The starting design is a nanobody modelled against a rhodanese domain-containing protein from unclassified Candidatus Melainabacteria, which it meets mainly through CDR2 and CDR3. Nothing here is measured: all structures and effects on binding are predictions.

Target: MPEDLISKEEAVRKITSGDDVYIIDARSEEIYTEDSDQIMGAIHLPETIAHEVYMRLPKDKEYLIYTSKGKENESKRIADFFRKQGFTAYAINGGYEEWRDSALPIEPINASGTPLL

Starting nanobody: QVKLEESGGGLVQAGGSLRLSCAASERPSGLKTWAWFRQAPGAEREFVAVIDWAIDIAYYADSVKGRFTISRDNAKVTVYLQMNNLKREDTAVYFCAVTKLNGFPTRESVYQYWGQGTQVTVSS

The two are predicted to dock like this:
């Protein structure tokens, strides 16, 4: 596995071993809201926002970054950007869809109640 | 049920400042991300600013960057929007919104709890 890539199995191991990790959902706003689900506990941080806020992110975390299946170039690019800034970062191979299809933990994105009043 | 209460709106001259507040009625552990949206007359509601509570990091719409600051007060379970150098185009009803998800979502469909809104009117 390339240095900037981890398997979903390695990602699960990091999450469950007590490692101090942030899971980053880097899908675009459009895909994020259309897909309705995310990896449990993920932080939604699209690439454009990441480039604006990275200086304030904690550096004592491991950053596990995912996008959609077939868009691993995007998550690898974001992980590479983070590593160049001094973060520990990896792209999760197979994206959100392989995670979901492996029955790994997910949670809903869209509010079940639409905005009221 | 979480209830959000906005305050601090009003009438202000262009170039002036206002500070909006959004307080939660209770402190459920799931209030992770707080945002301000606004709606001008005849327009769709638009994103203004978002803050991830735990990491205390903010992100802004381009139209307000450098003029607006979102911040939080952990003890009061309150989020603020400091609005400086106000322009006529900032005239809108401002809504506070909260989601149990982490991060920087900018679309309103992600937000579960909404305040009633507070009017901000910027005169020439």
């Amino acid at each position: 596995m390339p240095e900037d890539l981890i398997s979903k199995e390695e990602a699960v191991r990091k999450i469950t071993s007590g490692d101090d990790v942030y899971i980053i959902d880097a899908r675009s706003e459009e895909i994020y809201t259309e897909d309705s689900d995310q990896i449990m506990g993920a932080i939604h941080l699209p690439e454009t926002i990441a480039h604006e806020v990275y200086m304030r992110l904690p550096k004592d975390k491991e950053y596990l970054i995912y996008t959609s299946k077939g868009k691993e170039n995007e998550s690898k690019r974001i992980a590479d950007f983070f590593r160049k800034q001094g973060f520990t970062a990896y792209a999760i191979n197979g994206g959100y869809e392989e995670w979901r299809d492996s029955a790994l933990p997910i949670e809903p994105i869209n509010a079940s109640g639409t905005p009221l009043l | 049920q979480v209830k959000l209460e906005e305050s601090g709106g009003g009438l202000v001259q262009a170039g002036g400042s206002l500070r909006l507040s959004c307080a939660a009625s209770e402190r459920p552990s799931g209030l992770k991300t707080w945002a301000w949206f606004r709606q001008a007359p005849g327009a769709e509601r638009e994103f203004v600013a978002v803050i991830d509570w735990a990491i205390d990091i903010a992100y802004y719409a381009d139209s307000v960057k450098g003029r607006f600051t979102i911040s939080r007060d952990n003890a009061k379970v309150t989020v603020y929007l400091q609005m400086n150098n106000l322009k006529r185009e900032d005239t809108a009803v401002y809504f506070c919104a909260v989601t149990k998800l982490n991060g920087f979502p900018t679309r309103e469909s992600v937000y579960q709890y909404w305040g009633q809104g507070t009017q901000v009117t910027v005169s020439s």

Numbering runs sequentially along each chain, without an antibody scheme. In CDR2, I57 and Y59 cover the target's I49, E52, V53, R56 and L57, while framework K65 forms a salt bridge with target E52. In CDR3, N102 and F104 hydrogen-bond backbone to backbone with target H44, T106 and R107 meet the target helix carrying E29 and T33, and L101 rests on target I109.

## Mutant 1

With I to D at position 57, Y to L at 59 and R to Q at 107, the predicted interaction is far weaker than at the start. No reliable pose emerges. Aspartate plausibly suits target V53 and L57 poorly, but the other substitutions also replace contacting side chains, so the blame cannot be assigned.

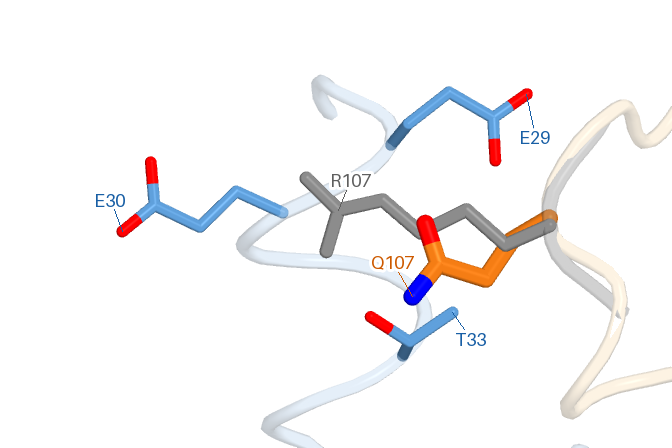
R to Q at 107, overlaid on the earlier pose, with the old side chain gray, the new orange, and target E29, E30 and T33 blue. The close-ups each come from a single predicted structure, whose polar contacts are dashed; the text counts only contacts that most of the models share.

## Mutant 2

Applied to the starting design, Y to N at position 59, P to R at 105 and S to I at 109 strongly disfavor predicted binding. The binder cannot be placed confidently. Removing the ring that lies on target I49 and E52 may matter, as may losing the serine's hydrogen bond to target N110.

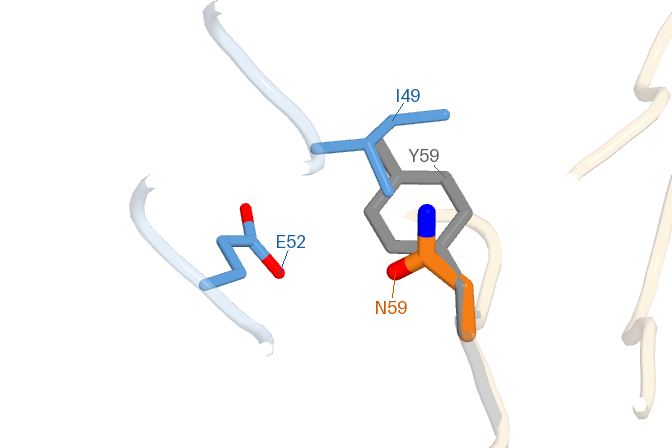
Y to N at 59, overlaid on the earlier pose, beside target I49 and E52.

## Mutant 3

With P to S at position 105 and Q to N at 112, modelled engagement of the target intensifies. The proline only grazes the target, whereas serine hydrogen-bonds to its H44. Binder residue 112 shifts from target A111 to N110 and gains a backbone hydrogen bond with target T114. Either substitution could be responsible, and both are carried forward.

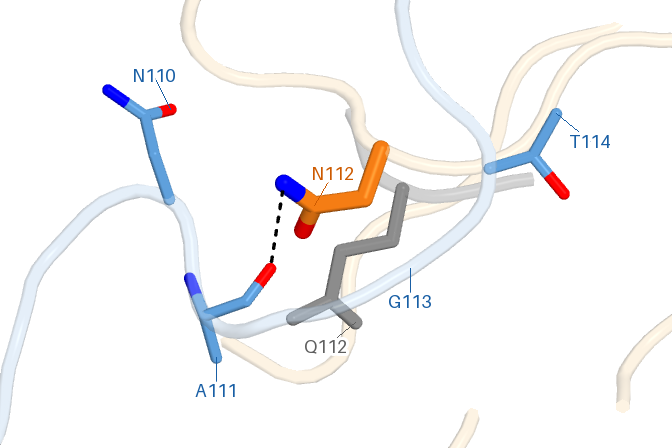
Q to N at 112, with target N110, A111 and T114.

## Mutant 4

Here the model takes A to Y at position 58 and L to F at 101, which appear to impair binding severely. In the best design so far, A58 makes a backbone hydrogen bond to target R56, and L101 lies against target Q38, E107 and I109. The rings may crowd these sites, though there is no trustworthy pose to check.

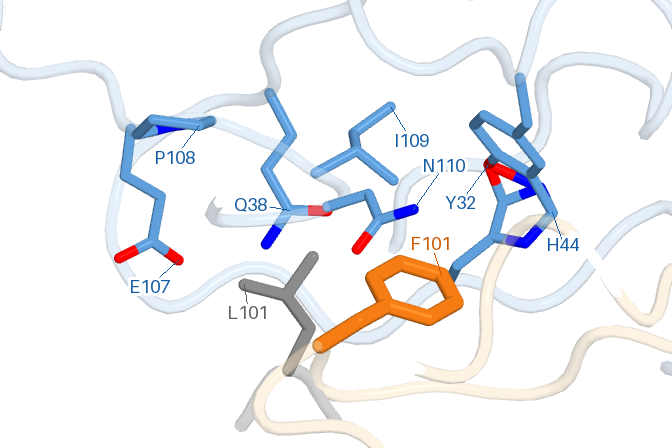
L to F at 101, with target Q38, E107 and I109.

## Mutant 5

The mutant with Y to D at position 59 and Y to N at 113 loses a great deal of predicted binding strength, and its placement is uncertain. Binder Y113 hardly reaches the target, but Y59 covers target I49, E52 and V53. Putting an acid beside that glutamate and its hydrophobic neighbours is the likelier problem, although it is not isolated.

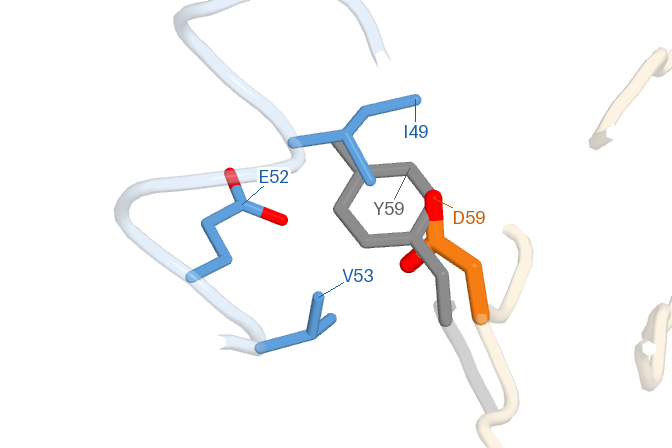
Y to D at 59, with target I49, E52 and V53.

## Mutant 6

Applied to the best design so far, N to R at position 102 favors predicted binding and is kept. Both residues lie on target I43 and pair with the backbone of target H44, so the contacts do not explain the gain.

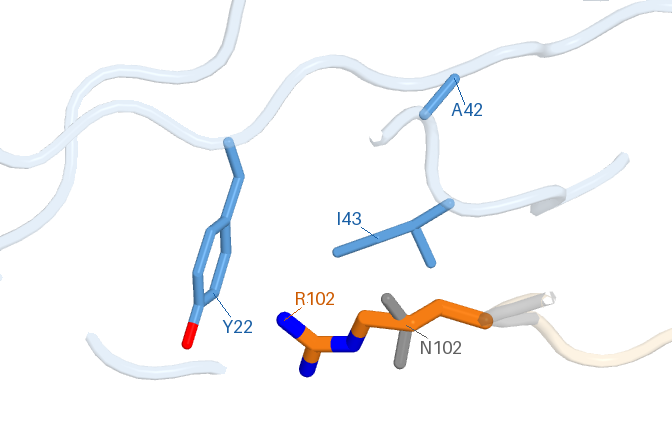
N to R at 102, with target Y22, A42 and I43.

## Mutant 7

With R to P at position 102, computed engagement falls sharply, leaving no dependable pose. Proline has no amide hydrogen and restricts the backbone, so it probably disrupts the pairing with target H44 that asparagine and arginine both support.

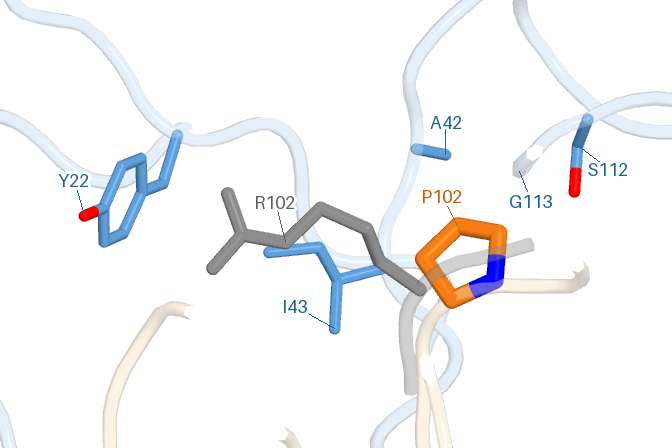
R to P at 102, with target Y22, A42 and I43.

## Mutant 8

This model combines L to Y at position 101, T to R at 106 and N to T at 112, and binding appears greatly impaired. Yet the tyrosine adds hydrogen bonds to the target backbone at P108 and N110, and the arginine forms a salt bridge with target E29. Binder residue 112 stays peripheral. The side-chain hydrogen bond from T106 to target E29 goes, as does the one from S105 to target H44, but the contacts hardly account for so large a drop.

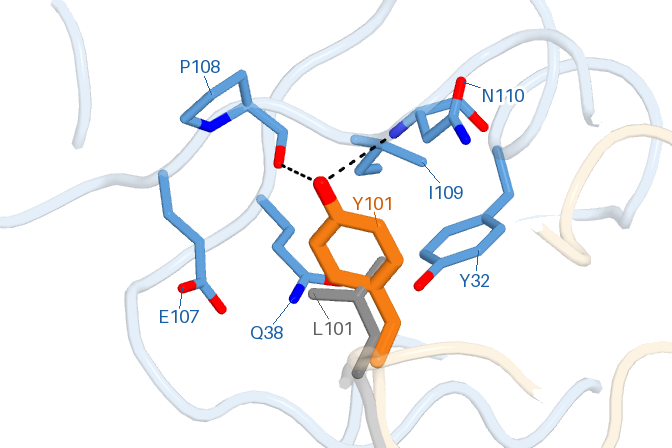
L to Y at 101, with target P108, I109 and N110.

## Mutant 9

With I to V at position 55 and V to L at 110, the predicted interaction is weaker than in the best design so far. The shorter residue 55 nearly loses target Y22, while the longer 110 reaches target T33 as well as Y32. Either lost packing or added bulk could be the cost.

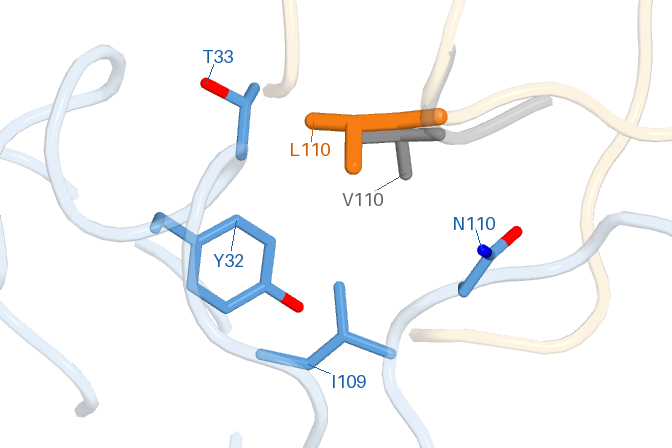
V to L at 110, with target Y32 and T33.

## Mutant 10

Together, G to S at position 103, F to M at 104 and N to G at 112 disfavor modelled binding. The new serine hydrogen-bonds to target H44, while binder S105 switches to target E29, and the glycine makes no lasting contact. Methionine keeps the backbone pairing and target L45 but loses target I49, which suggests that the phenyl ring spans this hydrophobic patch better.

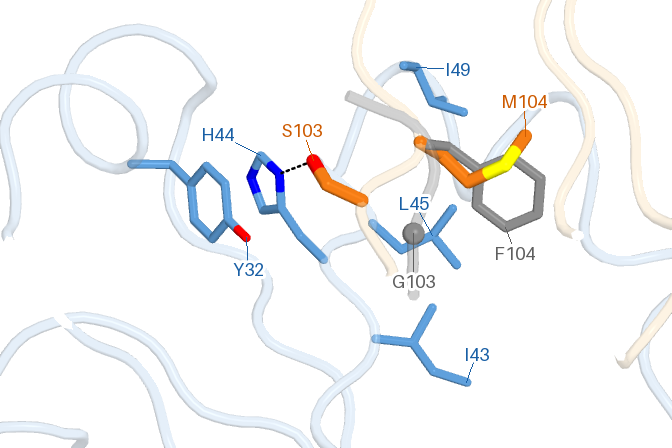
F to M at 104 and G to S at 103, with target Y32, H44, L45 and I49.

## Mutant 11

With L to F at position 101 alone, predicted engagement wanes. The ring keeps leucine's contacts with target E107 and I109 and adds P108. Touching more of the target does not help here, perhaps because a flat ring fits less comfortably than a branched chain.

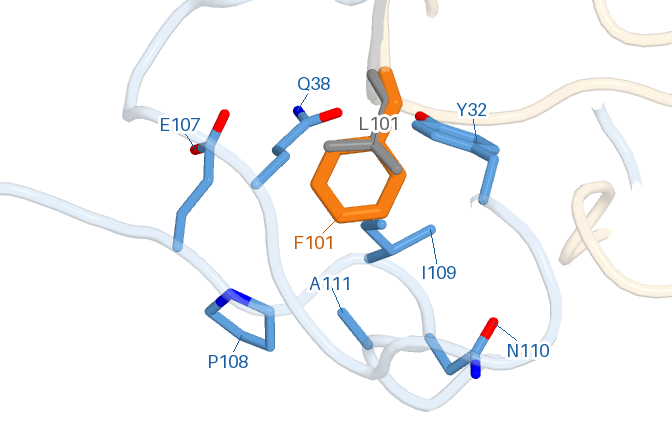
L to F at 101, with target E107, P108 and I109.

## Mutant 12

Modelled next are T to R at position 99, K to L at 100 and S to K at 109, which appear to enhance binding. Where threonine has no stable contact, arginine lies against target Y32 and hydrogen-bonds to it. Lysine 109 turns a glancing contact with target T33 into packing and a hydrogen bond to its backbone, while binder residue 100 remains unengaged.

Elsewhere, binder R107 gains a salt bridge with target E30 and S105 trades target H44 for E29, although I55 and V110 lose some packing. The longer side chains seem to improve the hold on this helix, and all three substitutions are carried forward.

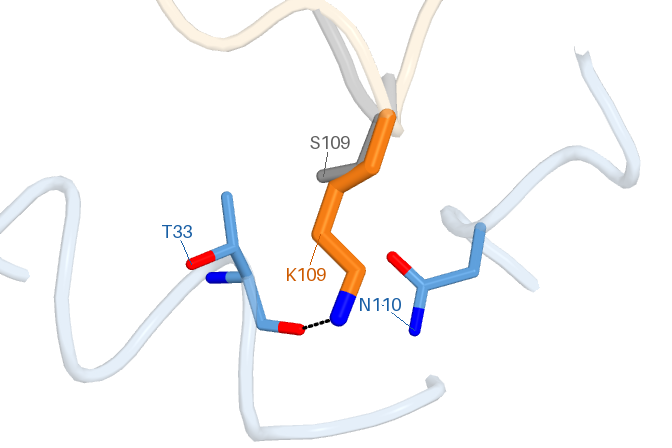
S to K at 109, with target T33 and N110.

## Mutant 13

With R to I at position 99, the predicted interaction loses strength against the best design so far. Like the original threonine, isoleucine makes no steady contact, so the packing and hydrogen bond with target Y32 disappear. This single substitution supports a contribution from arginine, probably through its reach and polar tip.

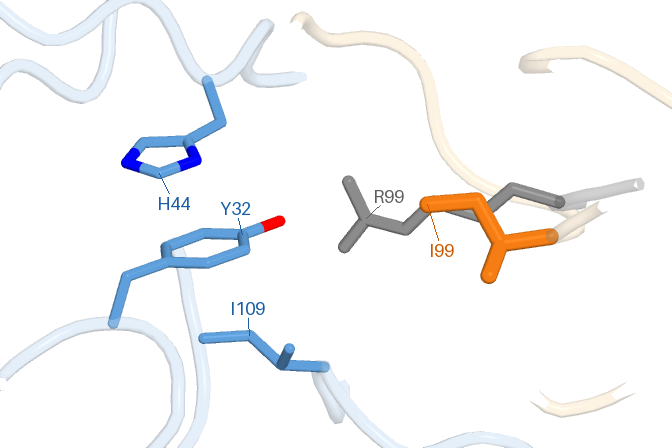
R to I at 99, with target Y32, H44 and I109.

## Mutant 14

Substituting L to P at position 101 disfavors computed binding. Leucine now only brushes the target, while proline sits on its I109. Contacts shift elsewhere too: CDR2 regains some, but binder R107 loses its salt bridge with target E30. Proline may therefore act by reshaping the loop.

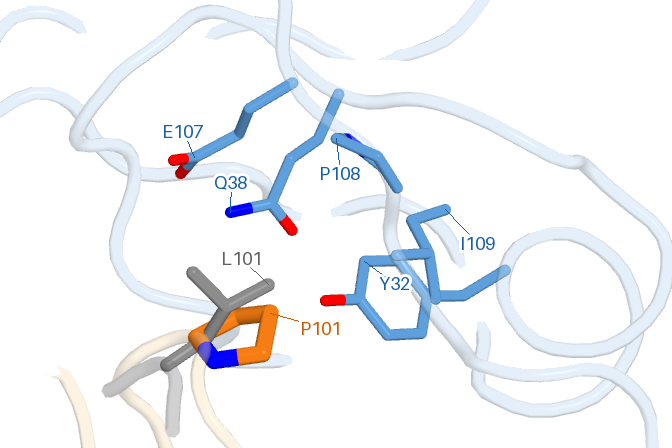
L to P at 101, with target E107, P108 and I109.

## Mutant 15

With R to Y at position 102, T to G at 106 and R to V at 107, predicted engagement drops steeply. The binder adopts a different pose. Tyrosine touches target Y22 but lacks the backbone pairing with H44, and binder residues 106 and 107 leave the target's E29 helix for its P108 and N110 region. Removing the polar side chains that hold that helix may contribute.

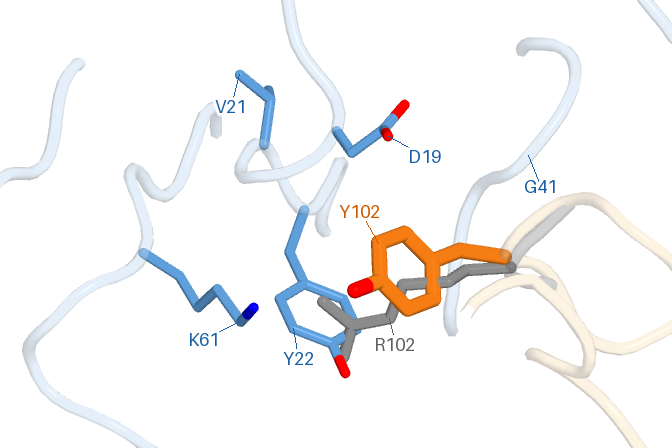
R to Y at 102, with the old binder overlaid on the new pose, near target D19, V21 and Y22.

## Mutant 16

The model here carries V to W at position 110, which appears to impair binding. Tryptophan presses on target Y32, T33 and I109, which valine only skims. Meanwhile binder R107 loses its packing on target T33, and binder K109 and S105 lose their hydrogen bonds to target T33 and E29. The large ring seems to displace useful neighbours.

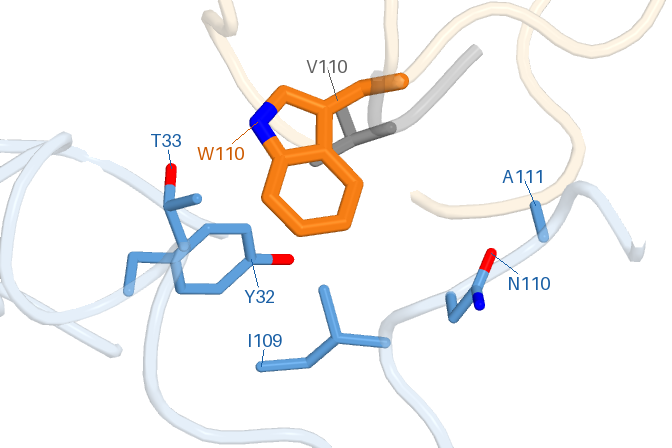
V to W at 110, with target Y32, T33 and I109.

## The resulting design

The overall best is mutant 12, predicted to bind far better than the start, with a confidently modelled interface. Its substitutions leave it with R99, L100, R102, S105, K109 and N112.

Final nanobody: QVKLEESGGGLVQAGGSLRLSCAASERPSGLKTWAWFRQAPGAEREFVAVIDWAIDIAYYADSVKGRFTISRDNAKVTVYLQMNNLKREDTAVYFCAVRLLRGFSTREKVYNYWGQGTQVTVSS

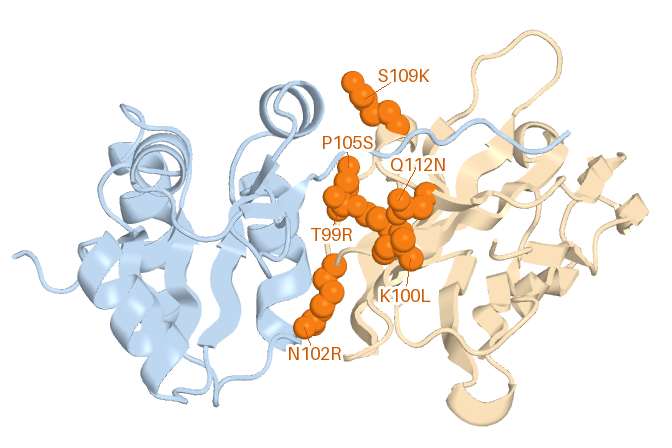
The final complex, with the target pale blue, the binder pale orange and the substituted side chains as orange spheres.

## What this target wants

The predictions favor a CDR3 whose backbone pairs with target H44 at binder positions 102 and 104, with arginine at 102 and phenylalanine at 104 covering target L45 and I49. The target helix from E29 to T33 suits hydrogen-bond donors: long, basic side chains at binder 99, 107 and 109, and small hydroxyls at 105 and 106. Of these preferences, only the arginines at 99 and 102 are isolated by single substitutions.

On the CDR2 side, the models favor keeping hydrophobic I57 and aromatic Y59 over the target's I49 to L57 surface, with binder K65 beside target E52. Every mutant replacing Y59 fares far worse, though always with other substitutions.

In the binder, the predictions argue against proline at 101 or 102, aromatic rings at 101 and added bulk at 110, even where these bring new contacts.